Binding this site on the Hpt domain-containing protein from Oxynema means covering exposed hydrophobic side chains that lie among charged ones. Isoleucines and a phenylalanine share a mostly helical surface with several carboxylates and an arginine, and burying any of those charges without a partner costs energy. The binder is a nanobody, and all structures and binding outcomes described here come from computation, not experiment.

Target sequence: MFDFERLEEISGGDLEFQREILEAFLEDSRETLVRVRQSWQSQDAGAIADGAHQIKGSSSNVGASSIQKIALELESQAKQGNLTDTLACIEGLEEQLDGVSLFIRERLSA

Starting nanobody: EVQLVESGGGLVQAGGSLRLSCVASGITFGLGLMAWYRQPPGNERDWVATIFRDLTAYADSVKGRFTVSRDNAKNTLYLQMNSLEPEDTATYYCWDFDREIWGQGTLVTVSS

Here is the predicted structure of the unmutated complex.
């Protein structure tokens, strides 16, 4: 799920800072993914690709490797105009973001 | 072309201060994740500080002495370095996590 070395590197091992970054990442990614799902419903491949690109970049920054992989796949499919499997990617991202929420609660709560 | 250009390095006496700048061209920083790293002579590149939105974190060796900030209107990332010590001697780099690019670096030499 996570590249813990990246997460440690960007935070200097500060658990409170890690929690704040991941909470911001989670909030932003969930908002973006809502817009991506709406764009999927309207078959707007460009908007799907843009949202996937945003999630891919922010997940890379915080070391959310599983999310980054799915976001890359979603972006790639949307850029090719191939929307057949993009719903599965969207649902996979939703599930992984729930996993981040759980990780924050279990590991990073004080 | 996307580039990061560090500046503000130089020779300074121990106890002195410097402010480094990292200016982006071809991109806008926004509120993205950026960092300062440093490479002491003959050593590996070490993490110094990270900024994300308004959140900051620092390596233990620089806490209380260094401050990272950004000015989005000027598209510039700053590192304010106070109470400099000889062990702060290094080439300082800025890093854009999203685009995975380094600047060219700026040399800071702190003499005793």
């Amino acid at each position: 799920m996570f590249d813990f070395e990246r997460l440690e590197e960007i935070s200097g091992g500060d658990l409170e800072f890690q929690r704040e970054i991941l909470e911001a990442f989670l909030e932003d990614s969930r908002e973006t993914l809502v817009r991506v799902r709406q764009s999927w419903q309207s078959q707007d491949a460009g908007a799907i690709a843009d949202g996937a690109h945003q999630i891919k970049g922010s997940s890379s920054n915080v070391g959310a490797s599983s999310i980054q992989k799915i976001a890359l796949e979603l972006e790639s499919q949307a850029k090719q105009g191939n929307l057949t499997d993009t719903l599965a990617c969207i649902e996979g991202l939703e599930e992984q973001l729930d996993g981040v929420s759980l990780f924050i609660r279990e590991r990073l709560s004080a | 072309e996307v580039q990061l250009v560090e500046s503000g390095g130089g020779l300074v006496q121990a106890g002195g201060s410097l402010r480094l700048s990292c200016v982006a061209s071809g991109i806008t920083f926004g509120l993205g994740l950026m960092a300062w790293y440093r490479q002491p002579p003959g050593n590996e590149r070490d993490w110094v500080a990270t900024i994300f939105r308004d959140l900051t974190a620092y390596a233990d060796s620089v806490k209380g002495r260094f401050t990272v900030s950004r000015d989005n209107a000027k598209n510039t990332l700053y590192l304010q370095m106070n109470s400099l010590e000889p062990e702060d001697t290094a080439t300082y780099y800025c890093w854009d996590f999203d685009r995975e690019i380094w600047g060219q670096g700026t040399l800071v030499t702190v003499s005793s």

Residues are numbered sequentially along each chain, not by an antibody scheme, and every swap is in the binder. At the start, binder L33 (CDR1) and F97 (CDR3) touch target I10, while T50, L55 and A57 (CDR2) gather around target F17. Binder T50 also hydrogen-bonds to the backbone of target I10.

## Trial 1: L55I/A57T

With L55I/A57T, predicted affinity is higher than for the starting design. I55 keeps leucine's contacts with target F17 and E20. Where A57 reached only target F17, T57 also meets S11 and D14 and hydrogen-bonds to D14. Threonine offers both a methyl and a hydroxyl, which plausibly suits this boundary between an aromatic ring and a polar loop. Both swaps carry forward, and their individual contributions are unresolved.

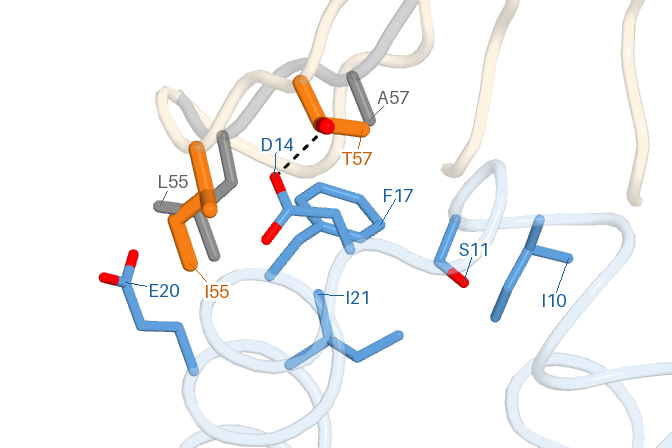
A57T and L55I near target S11, D14, F17 and E20, with old side chains gray, new ones orange and target residues blue. Here and below, any dashes link polar atoms that lie close in one sampled model; the discussion ignores those that don't recur across predictions.

## Trial 2: R53D/T57S

R53D/T57S is predicted to impair binding severely relative to the best design so far. No reliable complex emerges, so the new contacts are unknown. In CDR2, the pair removes the arginine that formed a salt bridge with target D28 and the methyl of T57, which lay against target S11, D14 and F17. The loss cannot be assigned to either swap.

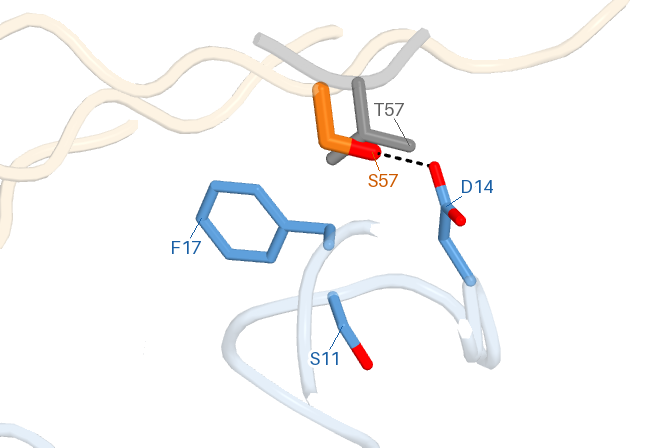
T57S beside target S11, D14 and F17.

## Trial 3: R53K/T57L

Predicted affinity is far lower with R53K/T57L, and the binder's placement is uncertain. Lysine preserves the positive charge that paired with target D28, though with a different geometry. Leucine is bulkier than threonine and cannot hydrogen-bond to target D14, so a poor fit beside the loop is one possible cause.

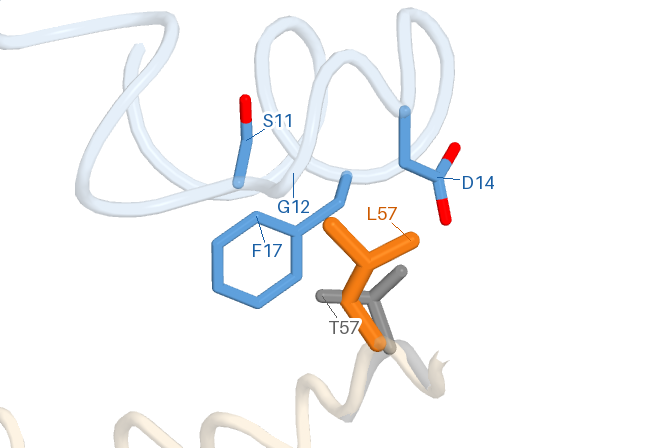
T57L, laid onto the earlier design's pose, with target S11, G12, D14 and F17.

## Trial 4: T57N/D98T

The T57N/D98T pair is predicted to be highly damaging and yields no dependable pose. Binder D98, in CDR3, only grazed target N61, so position 57 had more to lose. Asparagine can donate a hydrogen bond, but its flat amide may substitute poorly for a compact, branched side chain next to target F17.

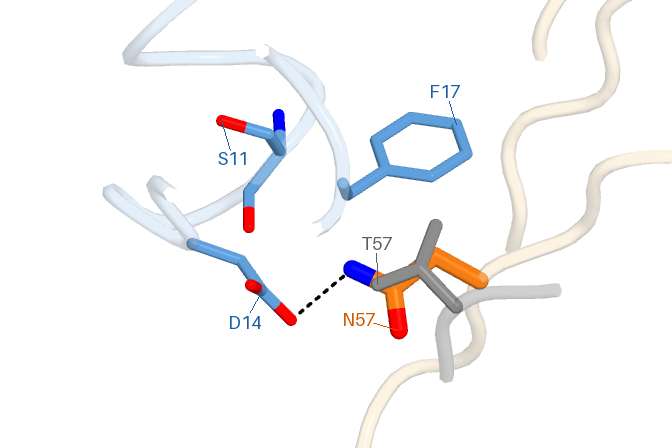
T57N alongside target S11, D14 and F17.

## Trial 5: T50V/F52I/I55E

T50V/F52I/I55E is predicted to impair binding greatly, leaving no trustworthy structure. Valine resembles T50 in shape but lacks a hydroxyl to offer the backbone of target I10. Isoleucine replaces the CDR2 ring that rested on target I21 and A24, and E55 puts an acid where the binder met target F17 and E20. Any of these could contribute.

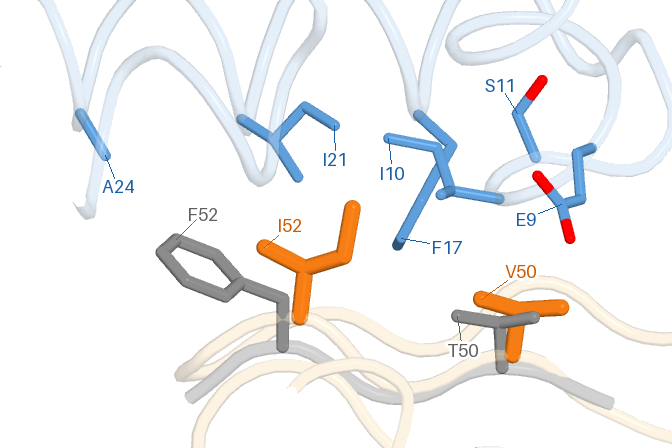
F52I and T50V, laid onto the earlier design's pose, near target I10, F17, I21 and A24.

## Trial 6: T57A/D98E

With T57A/D98E, predicted affinity is lower. A57 retains target F17 but gives up S11, D14 and the hydrogen bond. E98 stays peripheral, brushing target G57 and N61, while binder R53 adds contact with target D28. The pattern mirrors trial 1 and supports a role for T57, although the second swap prevents a clean test.

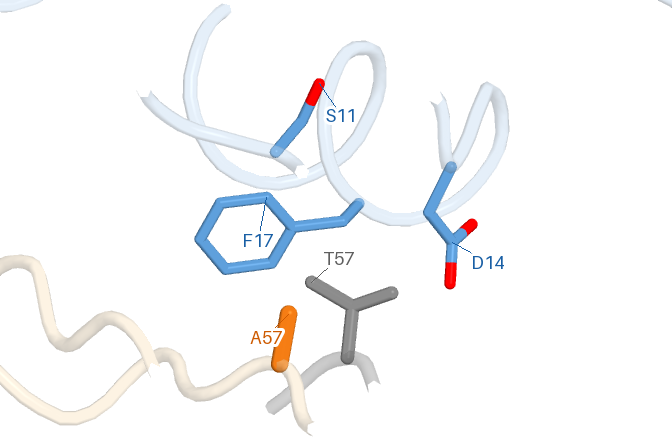
T57A with target S11, D14 and F17.

## Trial 7: F52M/F97Y

F52M/F97Y is predicted to be advantageous. M52 keeps target I21 but releases A24, which binder R53 now touches. F97 lay against target E9 and I10 in the best design so far, whereas Y97 lies against R6 and I10. A flexible methionine and a more polar ring may fit this mixed surface better, but the contacts offer no clear explanation. Both swaps carry forward.

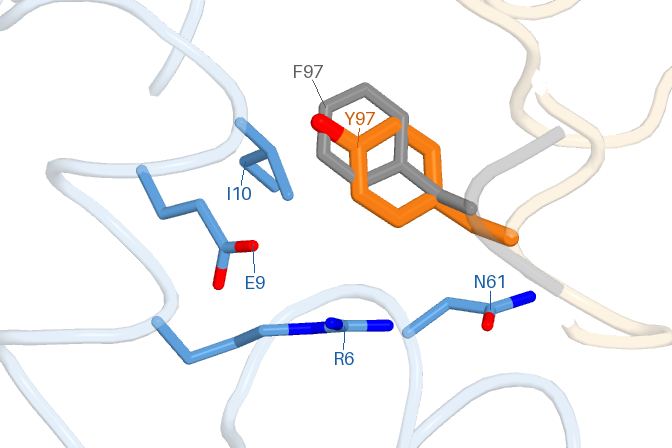
F97Y among target R6, E9, I10 and N61.

## Trial 8: I55Y/T56I/T57N

For I55Y/T56I/T57N, predicted affinity is much lower than for the trial 7 design, and no convincing pose is found. Binder T56 had only marginal contact with target F17, but I55 covered target F17, E20 and I21, and T57 bonded to target D14. A large ring at 55 and an amide at 57 may disrupt the fit on both sides of target F17.

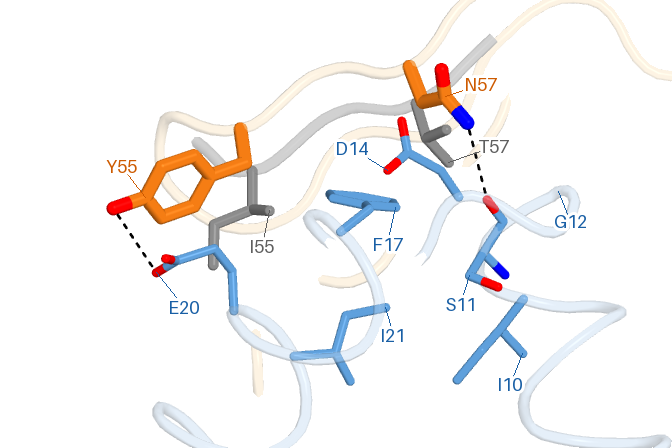
T57N and I55Y around target D14, F17, E20 and I21.

## Trial 9: T50H/I55T/T57N

T50H/I55T/T57N is predicted to be severely damaging, with the binding geometry unresolved. All three original residues touched target F17. Histidine adds bulk where T50 approached the backbone of target I10, threonine shrinks the hydrophobic surface at 55, and asparagine again replaces the partner of target D14. Together they probably dismantle the enclosure around that phenylalanine.

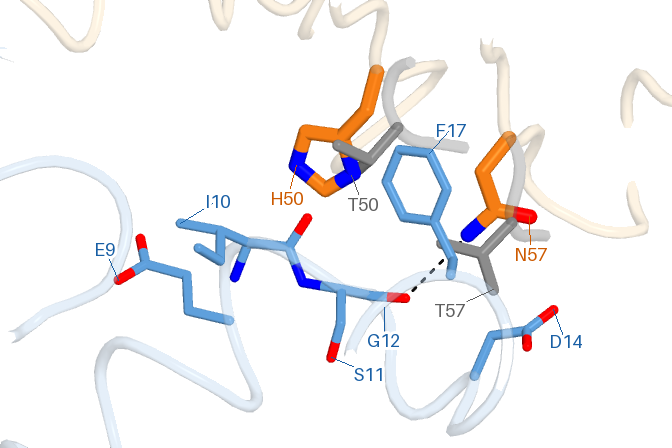
T57N and T50H near target I10, S11, D14 and F17.

## Trial 10: Y97D/D98N

Y97D/D98N is predicted to be tolerated, with affinity about unchanged. D97 still touches target R6 and I10 and adds a salt bridge to R6. N98 hydrogen-bonds to the backbone of target S60, where D98 bonded to N61. Binder L33 moves from target I10 to F17 and V62 and gains a backbone hydrogen bond with N61, while binder R53 leaves target A24. Gains and losses appear to balance, and the pair is not kept.

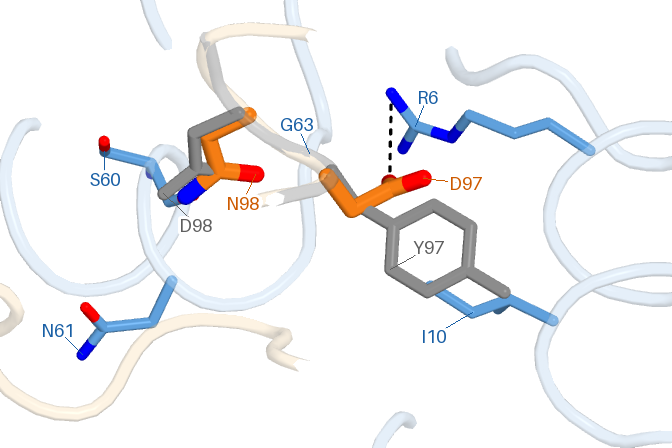
Y97D and D98N near target R6, I10, S60 and N61, with the old binder laid onto the new pose.

## Trial 11: T50A/T56Y

T50A/T56Y is predicted to impair binding. A50 still touches target F17 but loses both the contact and the backbone hydrogen bond with I10. Y56, like T56, only skims target F17. Binder A35 now touches target I10 and binder W47 bonds to its backbone, while binder L33 trades target N61 for F17. These adjustments apparently fail to replace what threonine supplied.

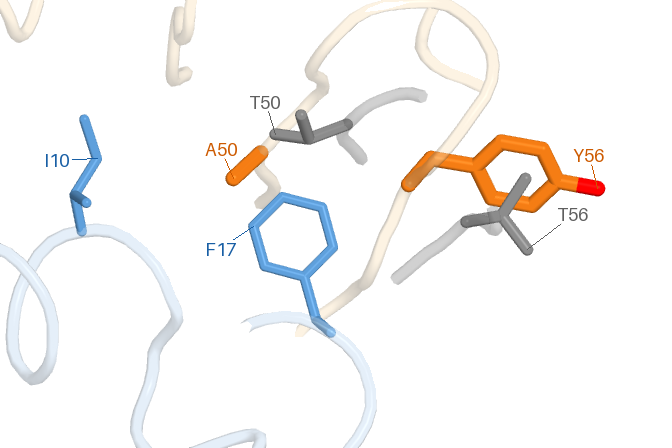
T50A and T56Y with target I10 and F17.

## Trial 12: L33D/T57S

Predicted affinity falls sharply with L33D/T57S. Binder L33 lay against target I10 and N61, whereas D33 offers only a hydrogen bond to N61. S57 keeps target F17 and the bond to D14, and adds one to the backbone of S11. Elsewhere, binder T50 loses its packing against target I10, and binder Y97 leaves target R6. The extra hydrogen bonds seem to be poor compensation for uncovering target I10.

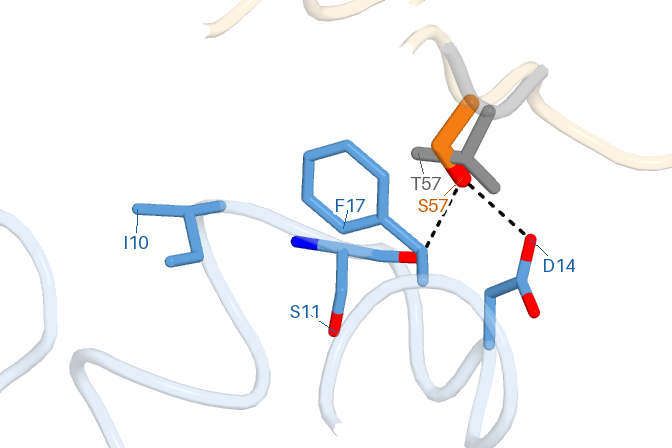
T57S next to target I10, S11, D14 and F17.

## Trial 13: I55D/Y97L

The swaps I55D/Y97L are predicted to be strongly damaging. D55 keeps target F17 but loses I21 and brings its negative charge close to E20, a likely source of repulsion. L97 retains target I10 and exchanges R6 for N61, with a backbone hydrogen bond. Framework residues Y37 and W47 gain contacts with target E9 and I10, respectively, but binder L33 and T50 no longer press against I10, and L33 also leaves N61.

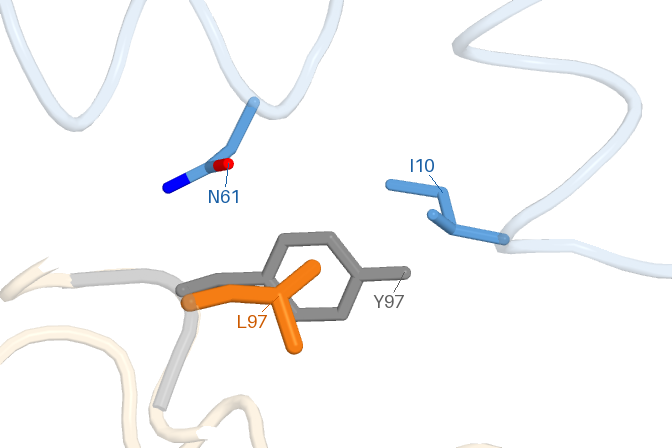
Y97L by target I10 and N61, with the old binder laid onto the new pose.

## Trial 14: F29D/G32E/R53D

With F29D/G32E/R53D, predicted affinity is higher. CDR1 positions 29 and 32 make no persistent target contact before or after. D53 gives up arginine's contact with target A24 and its salt bridge to D28, while binder M52 gains target V62. The contacts do not readily explain the improvement, though a change in loop conformation is possible. The salt bridge is dispensable in this context, which casts more suspicion on T57S in trial 2. All three swaps carry forward.

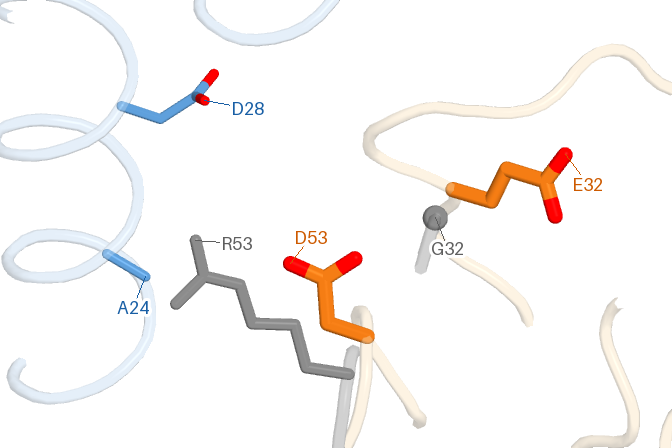
R53D and G32E, shown with target A24 and D28.

## Trial 15: L33Y/M52Y/T57S

L33Y/M52Y/T57S gives far lower predicted affinity than the trial 14 design and no credible pose. Tyrosines replace the aliphatic residues that met target I10 and N61 (binder L33) and target I21 and V62 (binder M52). Phenylalanine was accommodated at 52 earlier, so an aromatic ring alone is an unlikely explanation there. Crowding at 33, the added hydroxyls or the loss of the T57 methyl could be responsible.

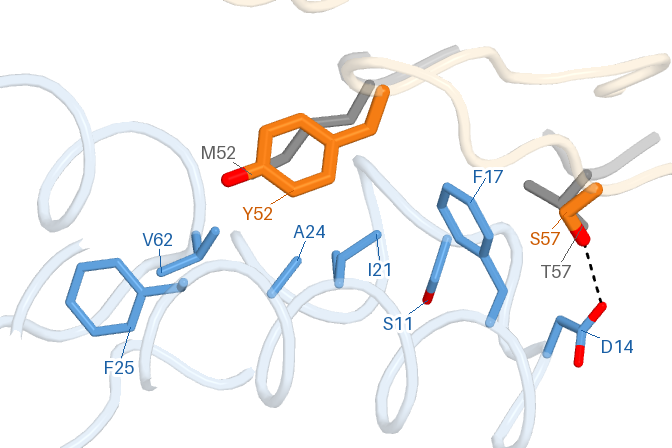
T57S and M52Y near target D14, F17, I21 and V62.

## Trial 16: T50L/T56M

T50L/T56M is predicted to impair binding substantially. L50 contacts target F17 and I21 but loses I10 and its backbone hydrogen bond, while M56 only grazes target A24. The binder shifts: its W47 leaves target S11 and G12 for F17 and E20, and target N61 passes from binder L33 to M52. As in trial 11, this suggests that T50 helps hold the binder in register.

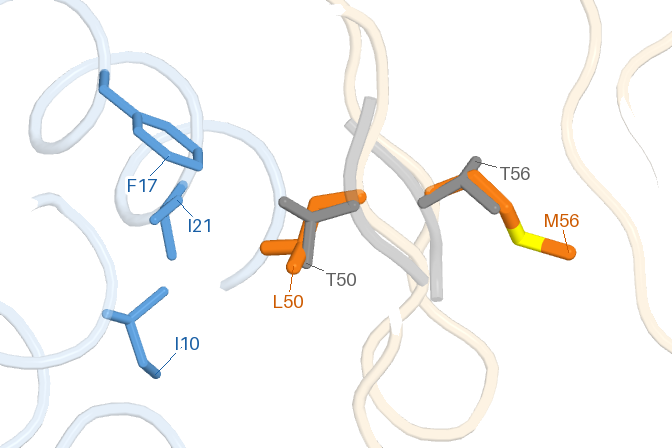
T50L and T56M with target I10, F17 and I21, the old binder laid onto the new pose.

## What the predictions favor

The best design overall comes from trial 14 and carries F29D/G32E/F52M/R53D/L55I/A57T/F97Y. Its predicted affinity is far higher than that of the starting design, and its interface is modelled with moderate confidence.

Final nanobody: EVQLVESGGGLVQAGGSLRLSCVASGITDGLELMAWYRQPPGNERDWVATIMDDITTYADSVKGRFTVSRDNAKNTLYLQMNSLEPEDTATYYCWDYDREIWGQGTLVTVSS

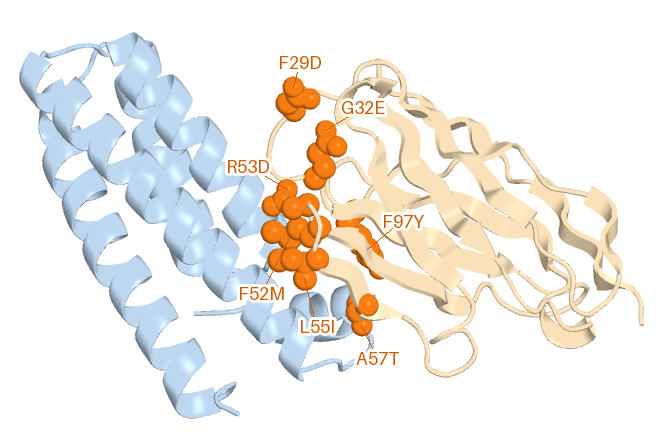
The final complex, with the target pale blue, the binder pale orange and side chains that differ from the start as orange spheres.

Because swaps were always combined, preferences at single positions remain inferences. The predictions favor covering target I10, F17 and I21 while satisfying the polar groups beside them. Threonine suits binder position 50, where it bonds to the backbone of target I10, and position 57, where it bridges target F17 and D14. Every variant replacing either threonine has lower predicted affinity.

Around this core, the predictions favor aliphatic residues: leucine at binder position 33 for target I10, isoleucine at 55 for target F17 and I21, and methionine at 52 for target I21 and V62. Binder W47 covers the target loop at S11 and G12. CDR3 has more latitude, with either Y97/D98 or D97/N98 accommodated near target R6, I10 and N61.

Acidic residues are accepted at binder positions 29, 32 and 53, which have no lasting target contact in the final design. The predictions argue against acids at 33 beside target I10 or at 55 beside target E20, against tyrosine at either position, and against trading hydrophobic coverage of the core for additional hydrogen bonds.